# Side-chain changes in a nanobody designed against a DUF1801 protein

The target is a DUF1801 domain-containing protein from Bacteroidota: MRNDTLFSTVEAYWAAQPSQTLPRLLELRAFILEVAPQAEERINYNIPAYALVPGGKRDQQILIAGYARHVGFYPSPAVISHFAQELAGYEQGKGSVQFSIQDALPRDLILRMVRYRMERLEKEGK

The starting binder is a 114-residue nanobody: QVQLVETGGGLVQPGGSLRLSCTASGFIFSRYFMTWYRQAPGKQRELVAVIFRSGDLTNYTDSVRGRFTISRDNTKNMVYLQMNSLKPEDTAVYYCNVNSSGSWGQGTQVTVSS

Modelled complex:
Amino acid sequence: MRNDTLFSTVEAYWAAQPSQTLPRLLELRAFILEVAPQAEERINYNIPAYALVPGGKRDQQILIAGYARHVGFYPSPAVISHFAQELAGYEQGKGSVQFSIQDALPRDLILRMVRYRMERLEKEGK
Amino acid sequence: QVQLVETGGGLVQPGGSLRLSCTASGFIFSRYFMTWYRQAPGKQRELVAVIFRSGDLTNYTDSVRGRFTISRDNTKNMVYLQMNSLKPEDTAVYYCNVNSSGSWGQGTQVTVSS
Repeated sequence: MRNDTLFSTVEAYWAAQPSQTLPRLLELRAFILEVAPQAEERINYNIPAYALVPGGKRDQQILIAGYARHVGFYPSPAVISHFAQELAGYEQGKGSVQFSIQDALPRDLILRMVRYRMERLEKEGK
Repeated sequence: QVQLVETGGGLVQPGGSLRLSCTASGFIFSRYFMTWYRQAPGKQRELVAVIFRSGDLTNYTDSVRGRFTISRDNTKNMVYLQMNSLKPEDTAVYYCNVNSSGSWGQGTQVTVSS
């Protein structure tokens, strides 16, 4: 999806999301913050980013995005690879997975993916 | 402890108006966006409206856009939902919520009936 609007805050991003997508996107955000309540929320790459360590950059972030018919979850290539079998039924890329707005979000799976990402960052000394 | 108290529901004819209020306590109200949800009998709870921290930015589900207005008063820890041009399809229990807590109040019943 091409996005011509530049967002300076996550609130501006939320306000611009399609009304059919926003509930799923906010739910996805809530799952991330349930596992990582101290994550730093900001805009990166013009979409919401959750830095899992203080001042964390792209490689220490989880990103999410809203689209017309799905939400995107960007937990990292390592996370996608680790959960490959459980993600087999979803559209995915190297570091991303899409969840249709027509379906319930897989809460337990998402929580485990976020926990796994945090565990990897702890072991990497970050 | 997060507490959310919804008031202002009632019985109203189609085309009528109601104003819902939500009193929030137990958290720093101005730090969080607030939402209204509703749940009709036999249906899942659905988002109605969201208002962000300053009150300048909002979003609505399509079925209420142009008829409902969400607002907040950060000095009183209140969030409101002005509902105009009510339809029978708006009949539901309405809940306010802070999305960071997962806590729910008891809700307020809105019934739109001819």

The site comprises two helical stretches of the target, Val10 to Ala15 and Leu22 to Ala30, with the loop between them and nearby Glu41. Residues are numbered sequentially along each chain, not by an antibody scheme. All structures and binding outcomes here are computed, and none is measured. Each variant is made from the baseline, the best design so far, and compared with it.

## Leu57Met

Binder Leu57, in CDR2, packs against target Glu11, Ala12 and Ala15. The Leu57Met mutant is predicted to bind less avidly than the baseline and is dropped. It yields no reliable pose. A branched leucine may suit this shallow, alanine-rich surface better than a flexible methionine.

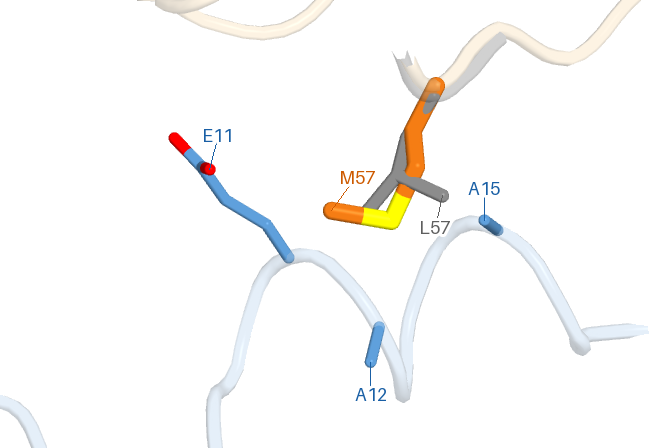
Leu57Met beside target Glu11, Ala12 and Ala15, with the old side chain gray, the new one orange and target residues blue. Here and below, any dashes link polar atoms that lie close in one sampled model; some don't hold up in repeat predictions, and the text doesn't count them.

## Ser100Asn/Gly102Arg

Neither of these CDR3 residues touches the target consistently. Their joint replacement is a probable improvement in predicted binding and becomes the baseline. Asn100 hydrogen-bonds to the backbone of target Leu26, while binder Phe33 loses contact with target Arg29. Arg102 lies near target Arg107, a potentially repulsive pairing. The new bond may help, but neither change is tested alone.

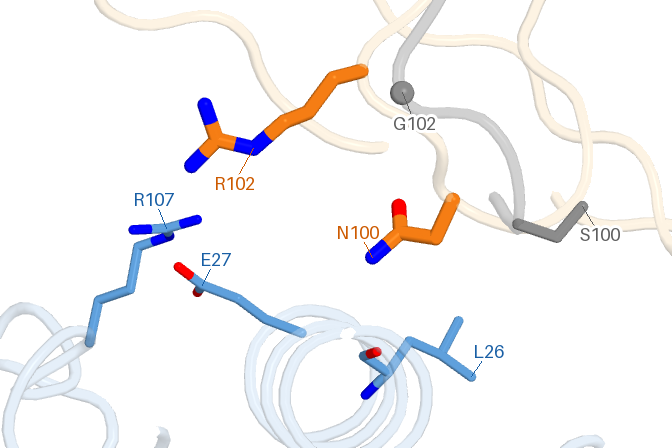
Ser100Asn/Gly102Arg near target Leu26, Glu27 and Arg107, with the old binder overlaid on the new pose.

## Phe33Tyr

Binder Phe33, in CDR1, rests against target Leu26. The Phe33Tyr variant's predicted grip is looser than before, so phenylalanine stays. The model finds no dependable pose. Burying a hydroxyl is costly without a polar partner, which it may lack in this background.

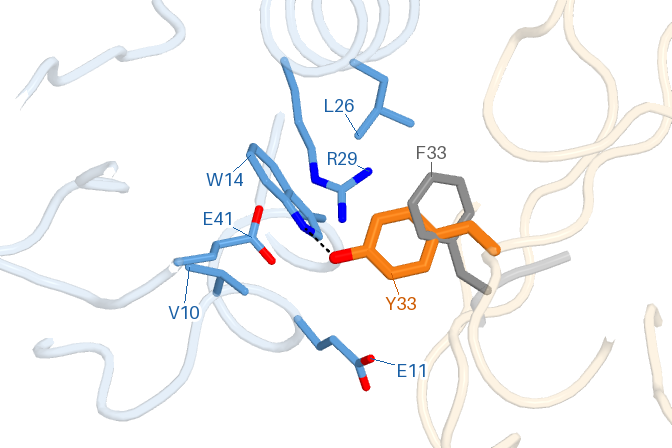
Phe33Tyr among target Val10, Glu11, Trp14, Leu26, Arg29 and Glu41.

## Asn99Val

Binder Asn99, in CDR3, hydrogen-bonds to target Arg29. For the Asn99Val variant, the computed strength of binding shrinks sharply, and the baseline stands. Its placement is uncertain. Valine cannot make the side-chain hydrogen bond, which this baseline may depend on.

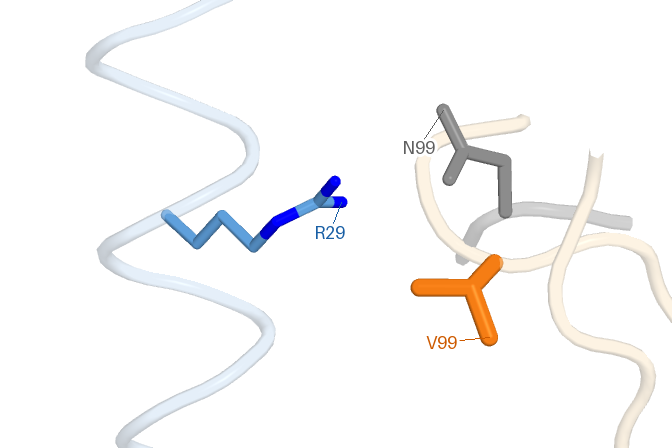
Asn99Val next to target Arg29.

## Thr58Ile/Asn100Glu

Binder Thr58, in CDR2, grazes target Ala15, and Asn100 bonds to the backbone of target Leu26. Modeling suggests that the binder loses affinity upon Thr58Ile/Asn100Glu, and the pair is discarded. No convincing pose emerges. Glutamate cannot donate a hydrogen bond as asparagine does and would sit near target Glu27, although Ile58 could also be responsible.

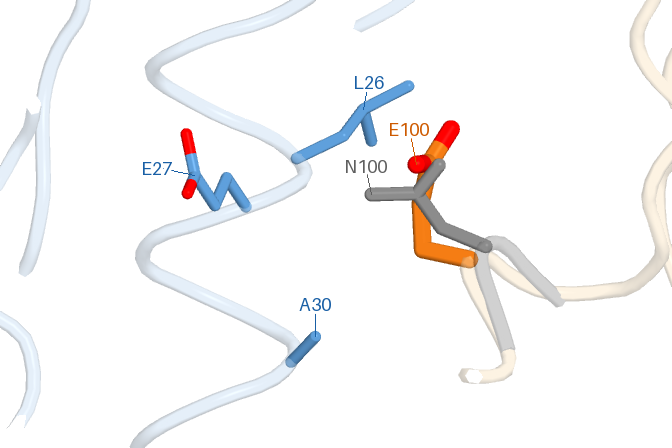
The Asn100Glu change near target Leu26, Glu27 and Ala30.

## Gly55Pro

Binder Gly55, in CDR2, has no lasting contact with the target. The Gly55Pro mutant is expected to bind more avidly than the baseline and replaces it. Pro55 also stays clear of the target, but neighboring Ser54 gains a backbone hydrogen bond to target Glu11, while binder Leu57 loses contact with target Ala12. Proline restricts the backbone and may hold the loop in a shape suited to Glu11.

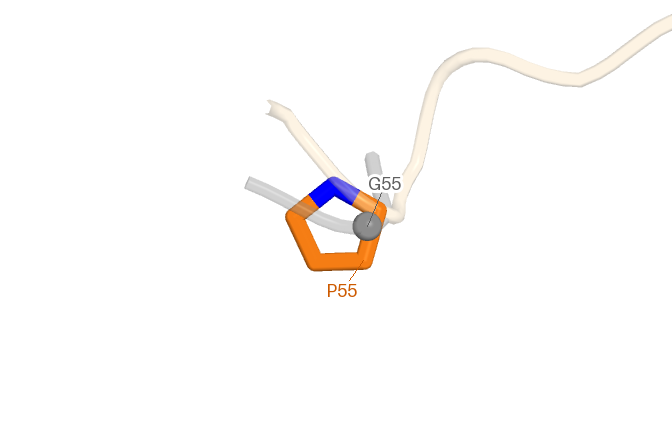
Gly55Pro, with no target residue close enough to be drawn.

## Ser54Gly

Binder Ser54 reaches target Glu11 through its backbone. Ser54Gly is a probable impairment of modeled binding and is not kept. The backbone bond survives, and binder Leu47 gains contact with target Leu22, so the contacts do not explain the result. Glycine may make the loop too flexible.

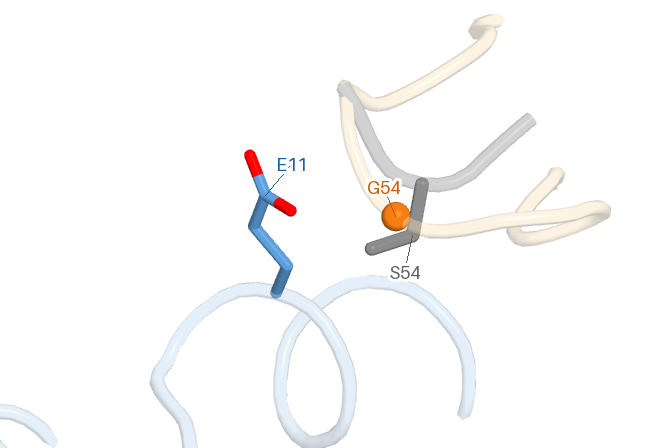
Ser54Gly beside target Glu11.

## Arg31Lys

Binder Arg31, in CDR1, does not steadily engage the target. The Arg31Lys variant's computed grip is about as tight as before, and arginine remains. Lysine likewise makes no stable contact, though binder Asn59 adds packing against target Ala15. Keeping the charge at a position outside the interface plausibly matters little.

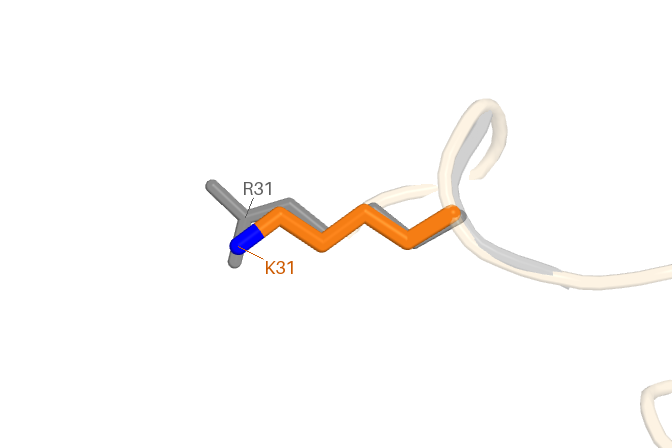
Arg31Lys, with no target residue within drawing range.

## Phe33Tyr/Ser54Asp

Binder Phe33 lies against target Leu26, and the Ser54 backbone bonds to target Glu11. For the Phe33Tyr/Ser54Asp variant, the predicted strength of binding grows, making it the baseline. Both contacts persist. Binder Asn59 gains packing on target Ala15, binder Tyr60 forms a backbone hydrogen bond to target Ser19, and binder Asn100 loses its bond to target Leu26.

Tyrosine was unfavorable earlier, before Pro55 and Asp54 were present, so the altered CDR2 may position the binder to accommodate it. This comparison cannot divide the credit between the two changes.

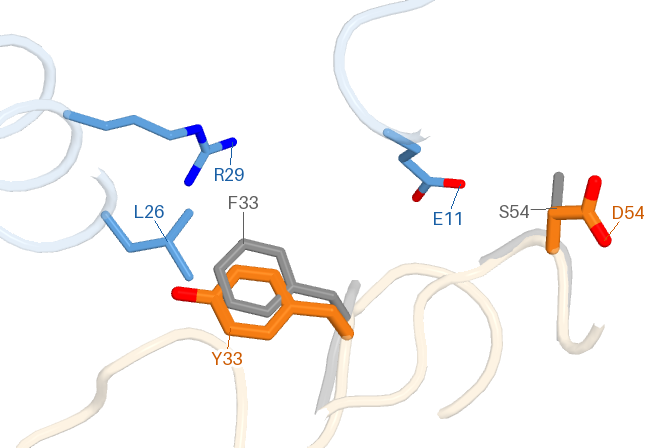
Phe33Tyr/Ser54Asp with target Glu11, Leu26 and Arg29.

## Asn99Val in the Tyr33/Asp54/Pro55 background

Binder Asn99 now only brushes target Arg29. Modeling suggests that the binder gains affinity upon Asn99Val, which is carried forward. Val99 packs against target Leu26, and binder Tyr33 gains packing on target Glu11 and Trp14 and a hydrogen bond to Trp14. The bond from binder Tyr60 to target Ser19 disappears.

The same change was strongly unfavorable when Asn99 held a hydrogen bond to Arg29. With that bond already gone, valine probably sacrifices little and gives Leu26 a nonpolar partner.

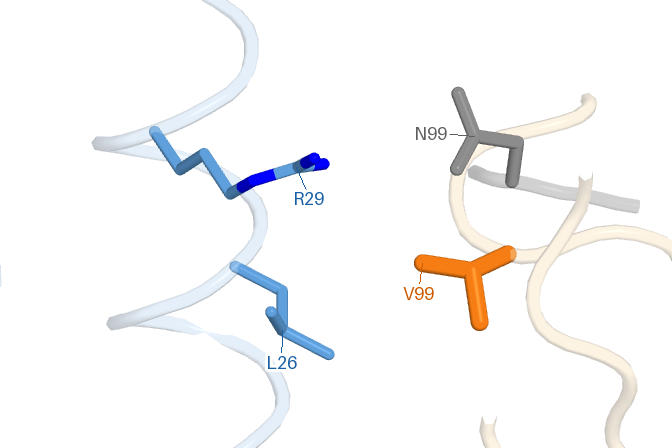
Asn99Val near target Leu26 and Arg29.

## Phe52Val

Binder Phe52, in CDR2, covers target Glu11, Trp14 and Ala15. The Phe52Val mutant is predicted to bind far less avidly than the baseline and is set aside. Valine still touches Glu11 and Trp14 but misses Ala15. Binder Arg53 loses its backbone bond to Glu11, while binder Val50 picks up target Leu22. The small side chain apparently cannot replace the ring's broad surface.

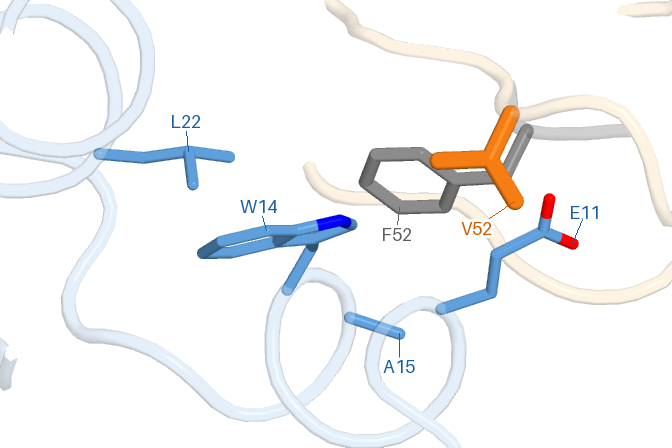
Phe52Val with target Glu11, Trp14, Ala15 and Leu22.

## Phe52Met/Arg53Phe

Binder Phe52 spans the same patch, and the Arg53 backbone bonds to target Glu11. Phe52Met/Arg53Phe is a probable large impairment of predicted binding, so the baseline holds. Met52 touches the same residues as the ring did, and Phe53 keeps the backbone bond while packing on Glu11. The contacts thus offer little explanation. Losing the flat ring at 52, the positive charge at 53, or both may be the cause.

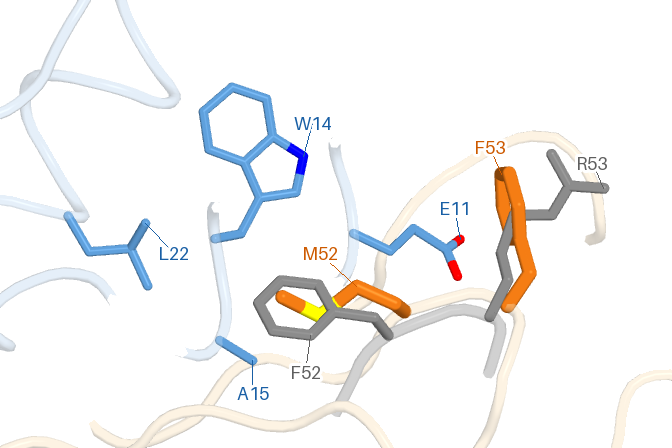
Phe52Met/Arg53Phe with target Glu11, Trp14, Ala15 and Leu22.

## Arg53Tyr

Binder Arg53 holds target Glu11 through its backbone and, in the starting design, also formed a salt bridge with it. The Arg53Tyr variant's modeled grip is looser than before, and arginine is retained. Tyrosine preserves the backbone bond and adds packing on Glu11. A positive charge near that carboxylate may be worth more than this packing, even without a steady salt bridge.

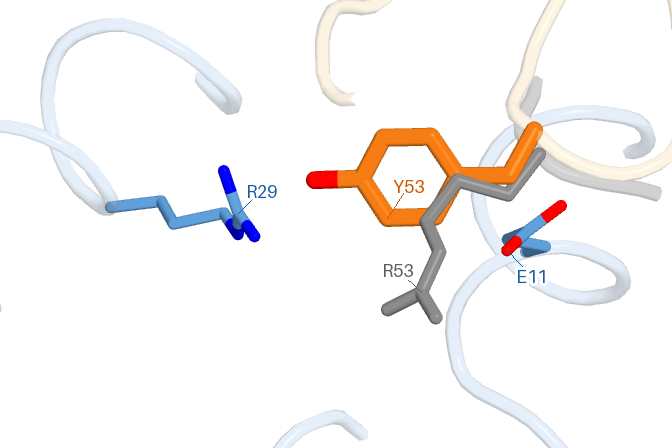
Arg53Tyr near target Glu11 and Arg29.

## Asn59Thr

Binder Asn59, in CDR2, hydrogen-bonds to the backbone of target Trp14, Ala15 and Gln17 and packs against target Leu22. For the Asn59Thr variant, the expected strength of binding shrinks greatly, and the change is rejected. Threonine keeps only the Leu22 contact. Its short side chain probably cannot reach the backbone groups at the end of the helix.

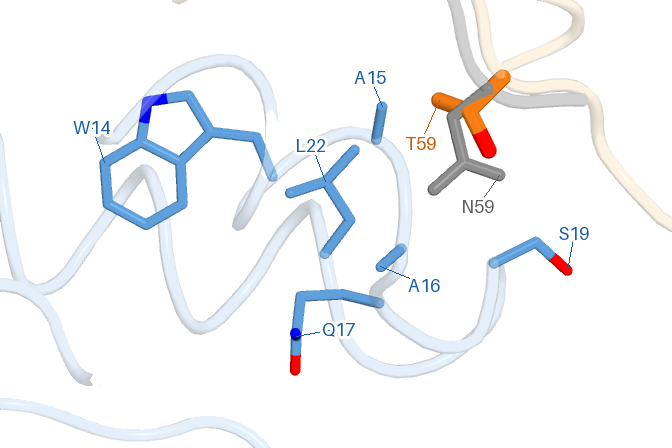
Asn59Thr with target Trp14, Ala15, Ala16, Gln17, Ser19 and Leu22.

## Asn59Leu

This change replaces the same backbone-bonding asparagine with a nonpolar residue of similar size. Modeling suggests that the binder loses much of its affinity upon Asn59Leu, so Asn59 stays. No reliable pose is obtained. Together with the threonine result, this implies that the position needs the amide's hydrogen bonds and that filling the space is insufficient.

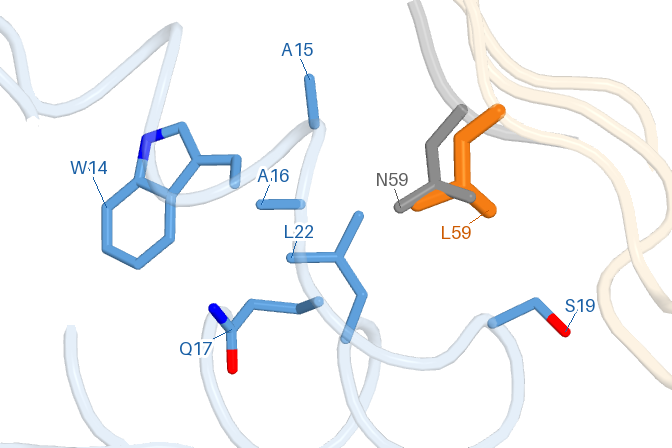
Asn59Leu with target Trp14, Ala15, Ala16, Gln17, Ser19 and Leu22.

## Asp54Ser

Binder Asp54 contacts target Glu11 through a backbone hydrogen bond. The Asp54Ser mutant is predicted to bind about as well as the baseline, which keeps Asp54. Serine maintains the backbone bond and adds a side-chain bond to Glu11. Aspartate therefore seems dispensable in this background, whatever it contributed on arriving with Tyr33.

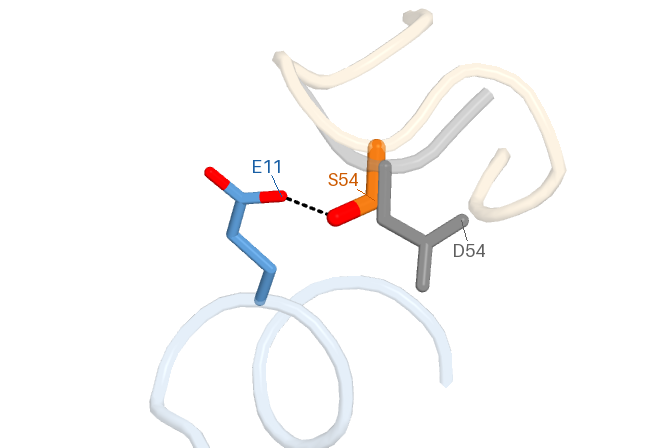
Asp54Ser beside target Glu11.

## The resulting design

The best design carries Phe33Tyr/Ser54Asp/Gly55Pro/Asn99Val/Ser100Asn/Gly102Arg. Its predicted binding is far better than that of the starting nanobody, and its interface is modeled with confidence.

Its sequence is: QVQLVETGGGLVQPGGSLRLSCTASGFIFSRYYMTWYRQAPGKQRELVAVIFRDPDLTNYTDSVRGRFTISRDNTKNMVYLQMNSLKPEDTAVYYCNVVNSRSWGQGTQVTVSS

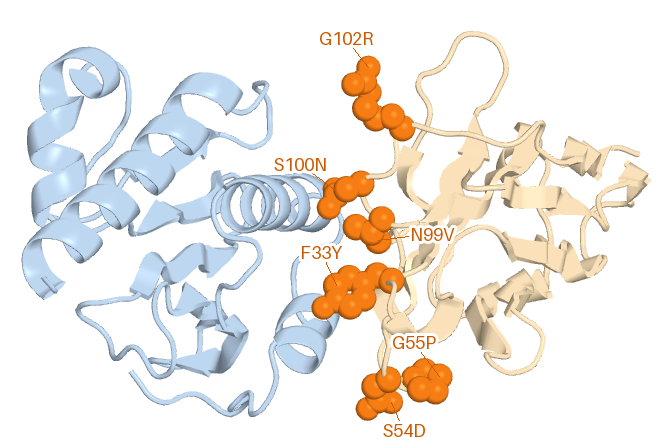
The final complex, with the target pale blue, the binder pale orange and side chains that differ from the start as orange spheres.

## What the target asks of a binder

The predictions favor an interface centered on CDR2. Binder position 59 needs an asparagine amide to bond to the backbone of target Trp14, Ala15 and Gln17. Position 52 favors an aromatic ring over target Glu11, Trp14 and Ala15, with leucine at 57 alongside. Target Glu11 takes backbone bonds from binder positions 53 and 54, with arginine preferred at 53, aspartate or serine at 54, and proline at 55, probably to shape the loop.

With that loop in place, the predictions favor binder Tyr33 against target Trp14 and binder Val99 against target Leu26. Binder Leu47 and Asn100 complete the interface at target Pro23 and Ala30. Tyr33 and Val99 both fare worse in an earlier background, so neither should be transferred without its surroundings.

The changes to avoid are threonine or leucine at 59, valine at 52, an aromatic replacement for Arg53, glycine at 54 and methionine at 57. Met52 and Ile58/Glu100 are also suspect, though they appear only in paired changes.